# Shaping a Minibinder for Ribonuclease 3

Our target is Ribonuclease 3 from Gehongia tenuis, a member of an enzyme family that cuts double-stranded RNA. The site is a mostly helical surface where hydrophobic side chains lie alongside charged ones.

Here is the target: MEALQKRIAYRFRDPVLLRKALTHTTYAHEVSGCAHNQRLEFLGDAVLQLTVSHRLFLLYRNANEGELSKMRAFVVSEPSLAAAAKRISLGSYLRLGRGEEKCGGREKPSVLADGYEAVIGAIYLDGGFEAARDYVYRELDDEIQRAPEMKCAMDFKTRLQEKLQEQGRKVCYRLIGDEGPEHDKVFTVTAVVDGQDMASGKGRSKKCAEQNAAKAALEILNQPKKV

And here is our 84-residue starting binder: SLLEKFFELLEKAQKSDDPKEKVELLNEAAKVFLAMSEEEKEEAMKRGISMLMGMFLKAMEKGDEAGKEVQKAVYKLIRVMFLN

Here is the predicted structure of the unmutated complex.
Amino acid sequence: MEALQKRIAYRFRDPVLLRKALTHTTYAHEVSGCAHNQRLEFLGDAVLQLTVSHRLFLLYRNANEGELSKMRAFVVSEPSLAAAAKRISLGSYLRLGRGEEKCGGREKPSVLADGYEAVIGAIYLDGGFEAARDYVYRELDDEIQRAPEMKCAMDFKTRLQEKLQEQGRKVCYRLIGDEGPEHDKVFTVTAVVDGQDMASGKGRSKKCAEQNAAKAALEILNQPKKV
Amino acid sequence: SLLEKFFELLEKAQKSDDPKEKVELLNEAAKVFLAMSEEEKEEAMKRGISMLMGMFLKAMEKGDEAGKEVQKAVYKLIRVMFLN
């Protein structure tokens, strides 16, 4: 507990709140009278949405509502929160039930992200808005500063579809193949525009490969034309 | 129902232009919350948190002493809702 409080740079007045935040539902079901973190997670999500939205609004004054929404979606995404949880080694402090532990729950992005939100909720209840805001601003600053670029990266398929639709054109994606061992496969996908291959992308999932193919196609479409 | 009364109090607090009235309504909402069943409390939390966070932010942006009293009342109600 003290090591985690040092990592998050916040000392709880009520350590029961931190212990509750670290308690997964699977553990609470196995231990009579133990409160779990789901209510704290729910509160933490609200605090996170508010603090990130407000920060983005102040930083990116020329962004419209749709752009701000996409930036926020990146900053508070499961991958972003799981990465933040890993930076503070949150997985090692979680209390998990035996089944969840055996299934690698300490490393699951969903478990880590939920626990991270619960910790934010606990900081808010214990220290108030400013304590939670300061924590979120410090810990997610990189994601917040990169949000304008990363919102584009997360939604290349949608951007390509919209750009092509303006031209009366259509895109689909074709799996070319996969390589590597079963536990470390790399998929290759081609973006096909009006029946012609335009660009390819690789990824650890078919969905990721499609996004990278769309990115490459957009780069081709955005190349300056010669006069 | 107690749940309906709770949200009626929150809506009135949200629409009020009088910080003292907001505080009174939020304190009354806390009393109503404590009288609810566990099922009603769960629904009040799910539906009420965004309204309360909005009121908190609005009071914070005003930055005056009356706004600080509203912030305190909102925070107190949130603590009641999540610790009871």

All structures and binding effects here are computed predictions, so experiments might tell another story. Every mutation is in the binder, and each variant is built on the running best and compared with it.

## The hydrophobic patch

We begin with isoleucine in place of Phe82, whose ring extends from binder helix 4 to target Arg39, Phe42, Leu43 and Leu125. Bottom line on this mutation: far poorer predicted binding. No reliable bound arrangement emerges; perhaps a smaller, branched side chain cannot span those four neighbors.

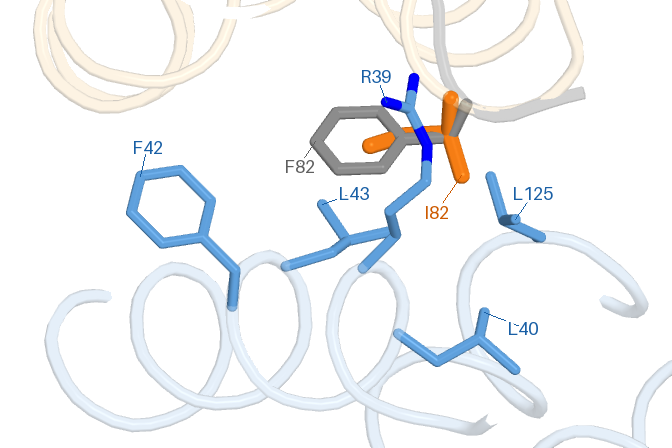
Isoleucine (orange) in place of Phe82 (gray), with target Arg39, Phe42, Leu43 and Leu125 (blue). The close-ups each come from a single predicted structure, whose polar contacts are dashed; the text follows the consensus of the predictions, so the two can differ.

On helix 3, take isoleucine in place of Met45, valine in place of Gly54, alanine in place of Phe56 and glutamine in place of Glu61. Gly54 has no stable partner; the others meet target Arg39, Phe129 and His54, respectively. Binding-wise, this variant is predicted to be improved, and it becomes the running best.

Ile45 now leans on target Phe42, Val54 grazes target Leu50, Ala56 loses contact, and Gln61 preserves the hydrogen bond to target His54. Binder Tyr75 also loses a hydrogen bond, so the contacts offer no clear explanation.

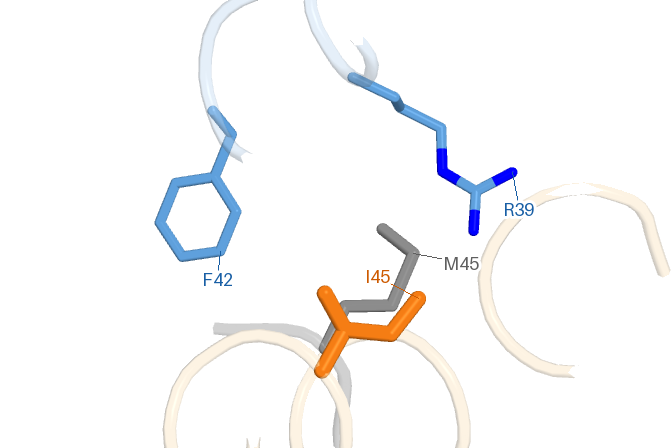
Isoleucine in place of Met45, with target Arg39 and Phe42.

Now try valine in place of Ile78, which rests against target Tyr124 from helix 4. This variant should bind more tightly than the running best, and we carry it forward. Val78 touches both Leu43 and Tyr124 of the target, while binder Glu42 gains a salt bridge to target Arg39. Trimming one carbon may let the helices settle more comfortably.

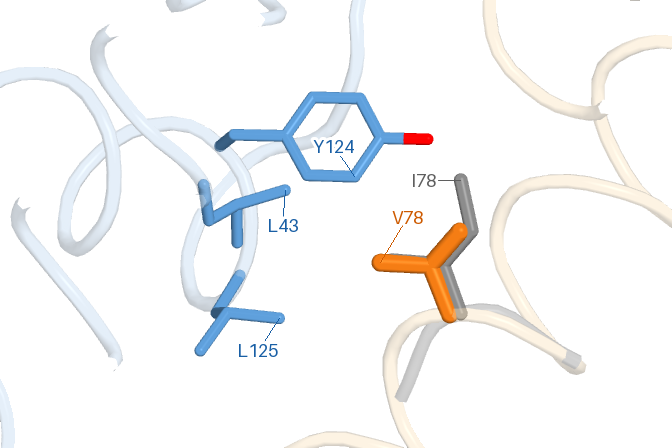
Valine in place of Ile78, with target Leu43, Tyr124 and Leu125.

## Around target His54 and the Gly128 loop

Next come phenylalanine in place of Lys46, isoleucine in place of Leu57 and serine in place of Arg79. Lys46 brushes target Phe42, Leu57 lies against target Leu50 and His54, and Arg79 hydrogen-bonds to target Leu125's backbone. Bottom line: much poorer modelled binding. The binder's placement becomes uncertain, possibly because serine is too short to make that bond.

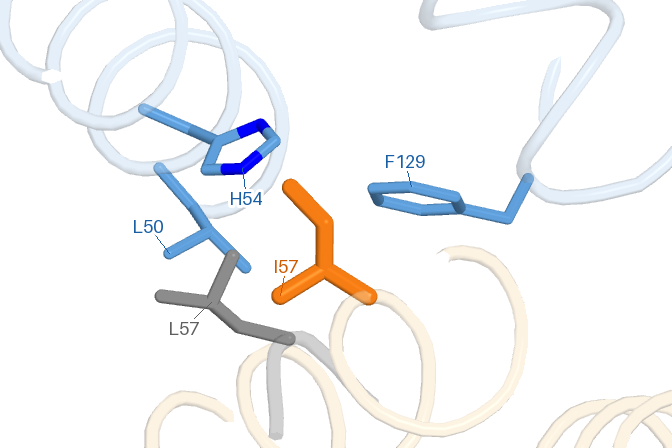
Isoleucine in place of Leu57, with target Leu50, His54 and Phe129.

Consider isoleucine in place of Glu42, methionine in place of Leu57, glutamine in place of Met60 and glutamate in place of Tyr75. Glu42 supplies the salt bridge, Leu57 meets target Leu50 and His54, and Met60 meets target Phe129 and Arg133. Tyr75 covers target Tyr124, Leu125 and Gly128, hydrogen-bonding to that leucine's backbone. Binding-wise, the variant is predicted to be severely impaired.

Gln60 gains hydrogen bonds to target Glu130 and Arg133, and Glu75 to target Phe129's backbone. These apparently cannot repay the lost ring and salt bridge.

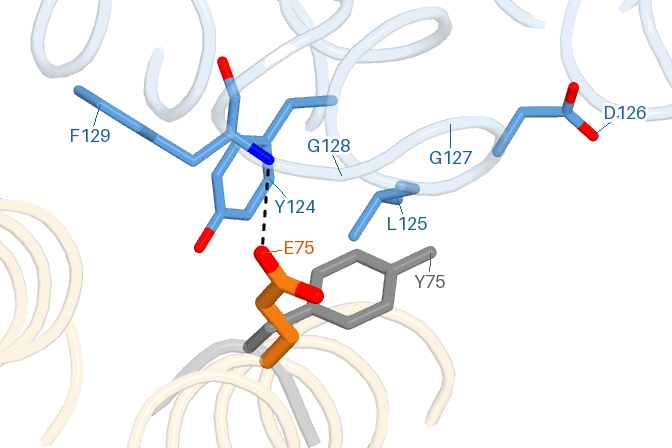
Glutamate in place of Tyr75, with target Tyr124 through Phe129.

Suppose we put phenylalanine in place of both Leu57 and Val74, and asparagine in place of both Gln71 and Tyr75. Leu57 and Tyr75 sit as before; Gln71 skims target Phe129, and Val74 skims target Tyr124. This variant should bind far less tightly than the running best. Phe57 keeps the leucine's partners, but Asn71 and Phe74 find none, and Asn75 reaches only target Gly128 and Phe129's backbone. Losing the tyrosine ring probably contributes.

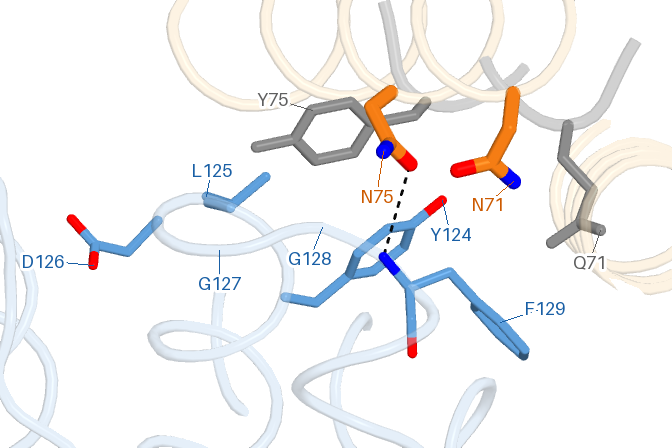
Asparagine in place of Tyr75 and Gln71, with target Tyr124 through Phe129.

## Beside target Tyr124

Here we have valine in place of Ile45, phenylalanine in place of Met53, glutamate in place of Gln61 and tyrosine in place of Gln71. Ile45 contacts target Phe42, Met53 nestles against target Ala46 and Tyr124, and the glutamines graze target His54 and Phe129. Bottom line on these mutations: far weaker predicted binding. No dependable complex forms; a rigid ring may not fit where flexible methionine does.

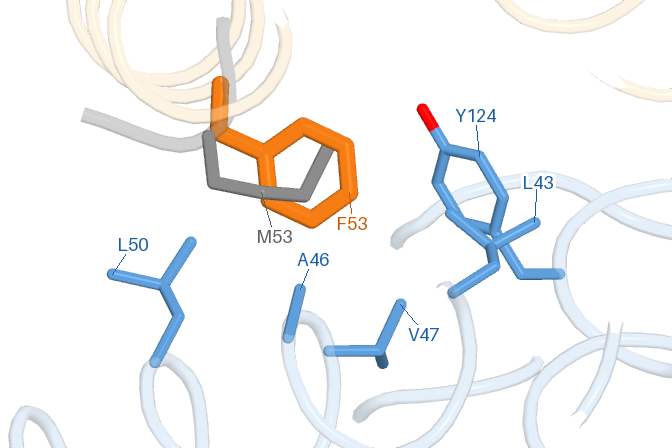
Phenylalanine in place of Met53, with target Ala46, Val47 and Tyr124.

Now take asparagine in place of Lys46, isoleucine in place of Gln61, and alanine in place of both Val74 and Tyr75. Only Tyr75, beside the target loop, makes substantial contact beforehand. Binding-wise, we expect this variant to be greatly impaired. Its position is unresolved, with the missing tyrosine again a suspect.

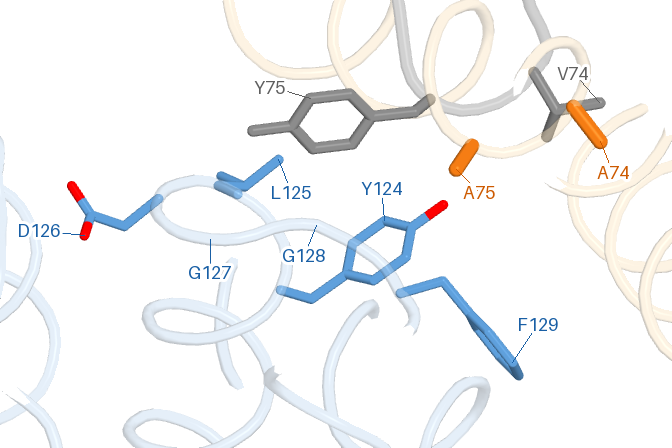
Alanine in place of Tyr75 and Val74, with target Tyr124 through Phe129.

## Around target Phe42 and Leu125

Try aspartate in place of Leu57, leucine in place of Phe82 and tryptophan in place of Leu83. Leu57 adjoins target Leu50, Phe82 covers the hydrophobic patch, and Leu83 brushes target Leu17 and Leu125. The variant should bind much more weakly than the running best. We get no trustworthy contacts, though burying a charge beside leucine is plausibly costly.

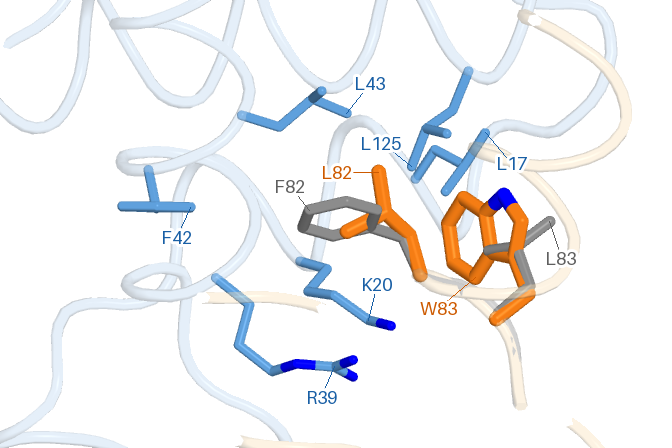
Leucine in place of Phe82 and tryptophan in place of Leu83, overlaid on the earlier pose near target Leu17, Phe42 and Leu125.

Next are arginine in place of Glu42, lysine in place of Tyr75, methionine in place of Arg79 and asparagine in place of Phe82. Glu42 pairs with target Arg39; the other three all contact target Leu125. Bottom line: sharply poorer computed binding. There is no settled arrangement, perhaps because two rings vanish and like charges meet.

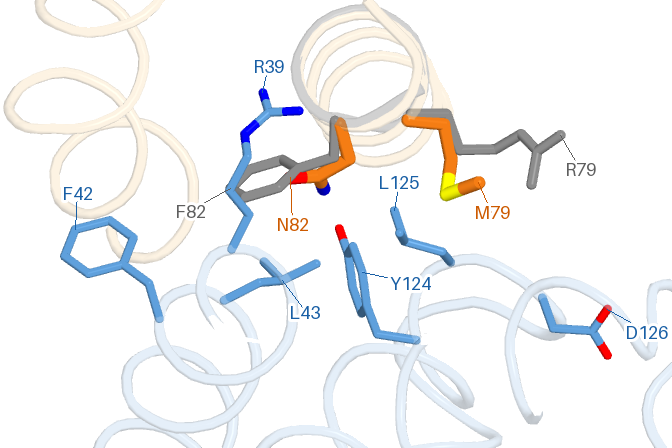
Asparagine in place of Phe82 and methionine in place of Arg79, overlaid on the earlier pose near target Arg39, Phe42 and Leu125.

What about glutamine in place of Glu42, alanine in place of Ile45, isoleucine in place of Leu57 and threonine in place of Val74? Their target partners include Arg39, Phe42, Leu50 and, faintly, Tyr124, respectively. Binding-wise, the variant is modelled as badly impaired. Without a reliable structure, we can only suspect that several losses add up.

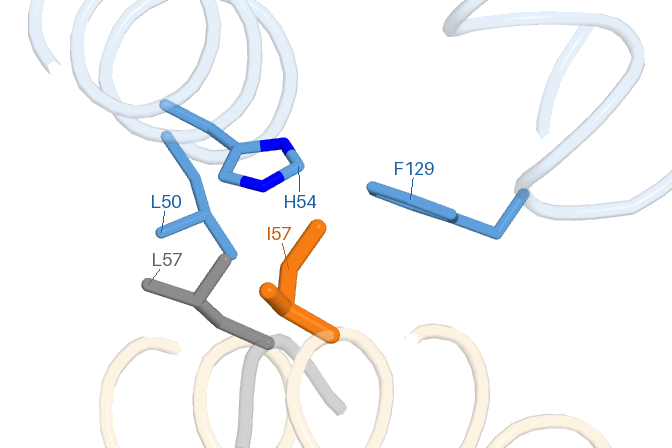
Isoleucine in place of Leu57, beside target Leu50, His54 and Phe129.

Consider lysine in place of Ile49, tyrosine in place of Gln71 and valine in place of Leu83. Ile49, on helix 3, sits among target Phe42, Leu43 and Ala46; the others make glancing contacts. This variant should bind far less tightly than the running best. It finds no convincing fit, plausibly because that nonpolar patch cannot accommodate a charge.

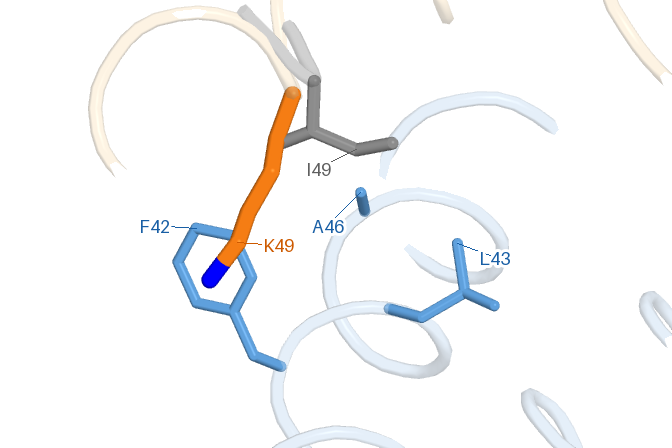
Lysine in place of Ile49, overlaid on the earlier pose near target Phe42, Leu43 and Ala46.

Now put glycine in place of Ile49, isoleucine in place of Leu57, glutamine in place of Met81 and tyrosine in place of Phe82. Ile49 and Phe82 share target Phe42 and Leu43, Leu57 meets target Leu50, and Met81's backbone hydrogen-bonds to target Arg39. Bottom line: much poorer predicted binding. The interface is undefined; glycine may loosen the helix, and tyrosine's hydroxyl may lack room.

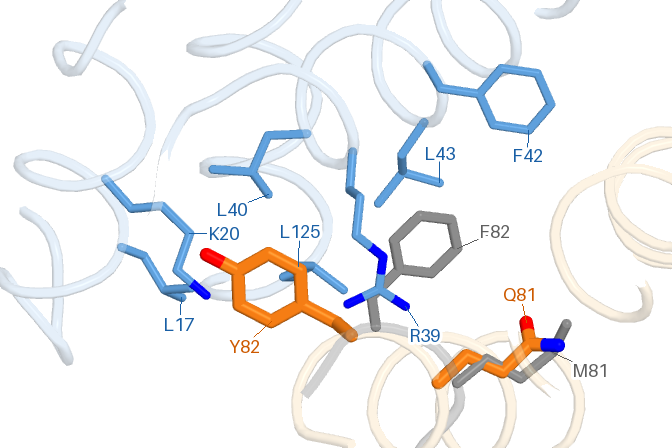
Tyrosine in place of Phe82 and glutamine in place of Met81, overlaid on the earlier pose near target Arg39, Phe42 and Leu125.

## The loop and the rim

Take serine in place of Tyr75 alone, changing the residue that covers target Tyr124, Leu125 and Gly128. Binding-wise, this variant is predicted to be heavily impaired. Serine merely grazes the surface and loses the backbone hydrogen bond, although binder Gln71 gains one to target Glu130. This isolates the tyrosine's importance, which probably comes from both its ring and its reach.

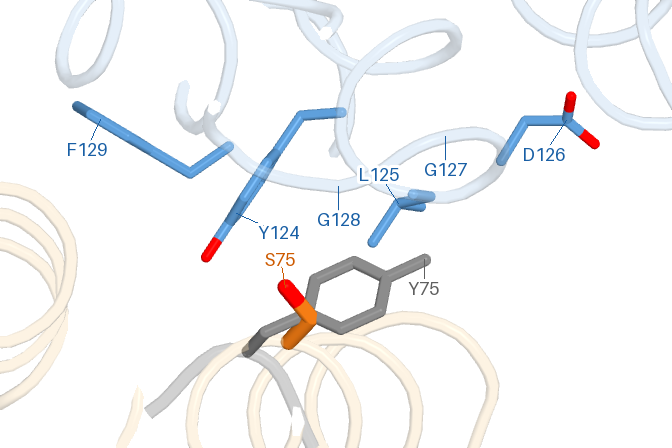
Serine in place of Tyr75, with target Tyr124 through Phe129.

Try glutamine in place of Glu42, tyrosine in place of Ile45 and leucine in place of Gln71, where the originals touch target Arg39, Phe42 and, lightly, Phe129. The variant should bind about as well as the running best, which we keep. The salt bridge disappears, but Tyr45 hydrogen-bonds to target Arg39's backbone and Leu71 rests on target Phe129. Gains and losses may cancel.

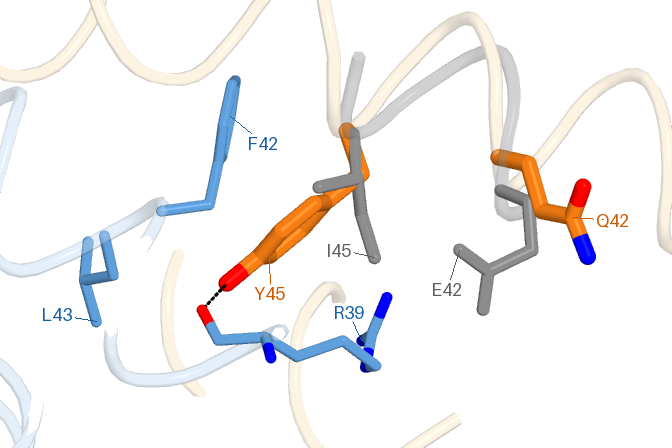
Tyrosine in place of Ile45 and glutamine in place of Glu42, with target Arg39, Phe42 and Leu43.

Now consider arginine in place of Lys41, valine in place of Met60 and glutamate in place of Gln71. Lys41 has no lasting target contact, Met60 meets target Phe129 and Arg133, and Gln71 skims that phenylalanine. Bottom line: improved predicted binding, and a new running best.

Arg41 remains unengaged, Val60 contacts target Phe129 and Glu130, Glu71 settles against that same ring, and binder Met53 picks up target Val47. Snugger packing may explain the gain, but no single mutation can claim it.

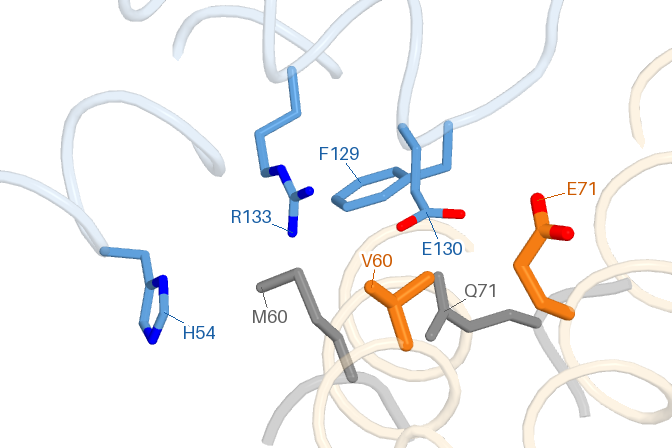
Valine in place of Met60 and glutamate in place of Gln71, with target Phe129, Glu130 and Arg133.

## The whole interface

That variant is our overall best, predicted to bind far better than the start. It carries Arg41, Ile45, Val54, Ala56, Val60, Gln61, Glu71 and Val78.

Here is its sequence: SLLEKFFELLEKAQKSDDPKEKVELLNEAAKVFLAMSEEEREEAIKRGISMLMVMALKAVQKGDEAGKEVEKAVYKLVRVMFLN

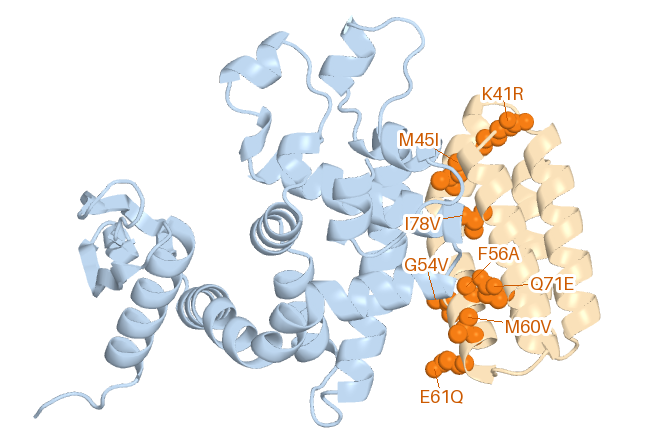
The final complex, with the target pale blue, the binder pale orange and the mutated side chains as orange spheres.

So what does this target want? On binder helix 4, the predictions favor tyrosine at 75, for packing and backbone hydrogen bonds, and phenylalanine at 82 over the hydrophobic patch. At 78 they prefer valine to isoleucine. Single mutations support all three choices.

Elsewhere the evidence comes from combined mutations. The favored binder has nonpolar Ile49, Met53 and Leu57 along helix 3, compact Val60 beside target Phe129, and Arg79 reaching the target backbone. Binder positions 42, 45 and 71 look more adaptable. The predictions argue against shrinking either aromatic anchor and, more tentatively, against charges at 49 or 57 or a bulky ring at 53. Extra hydrogen bonds seem a poor trade for lost hydrophobic packing.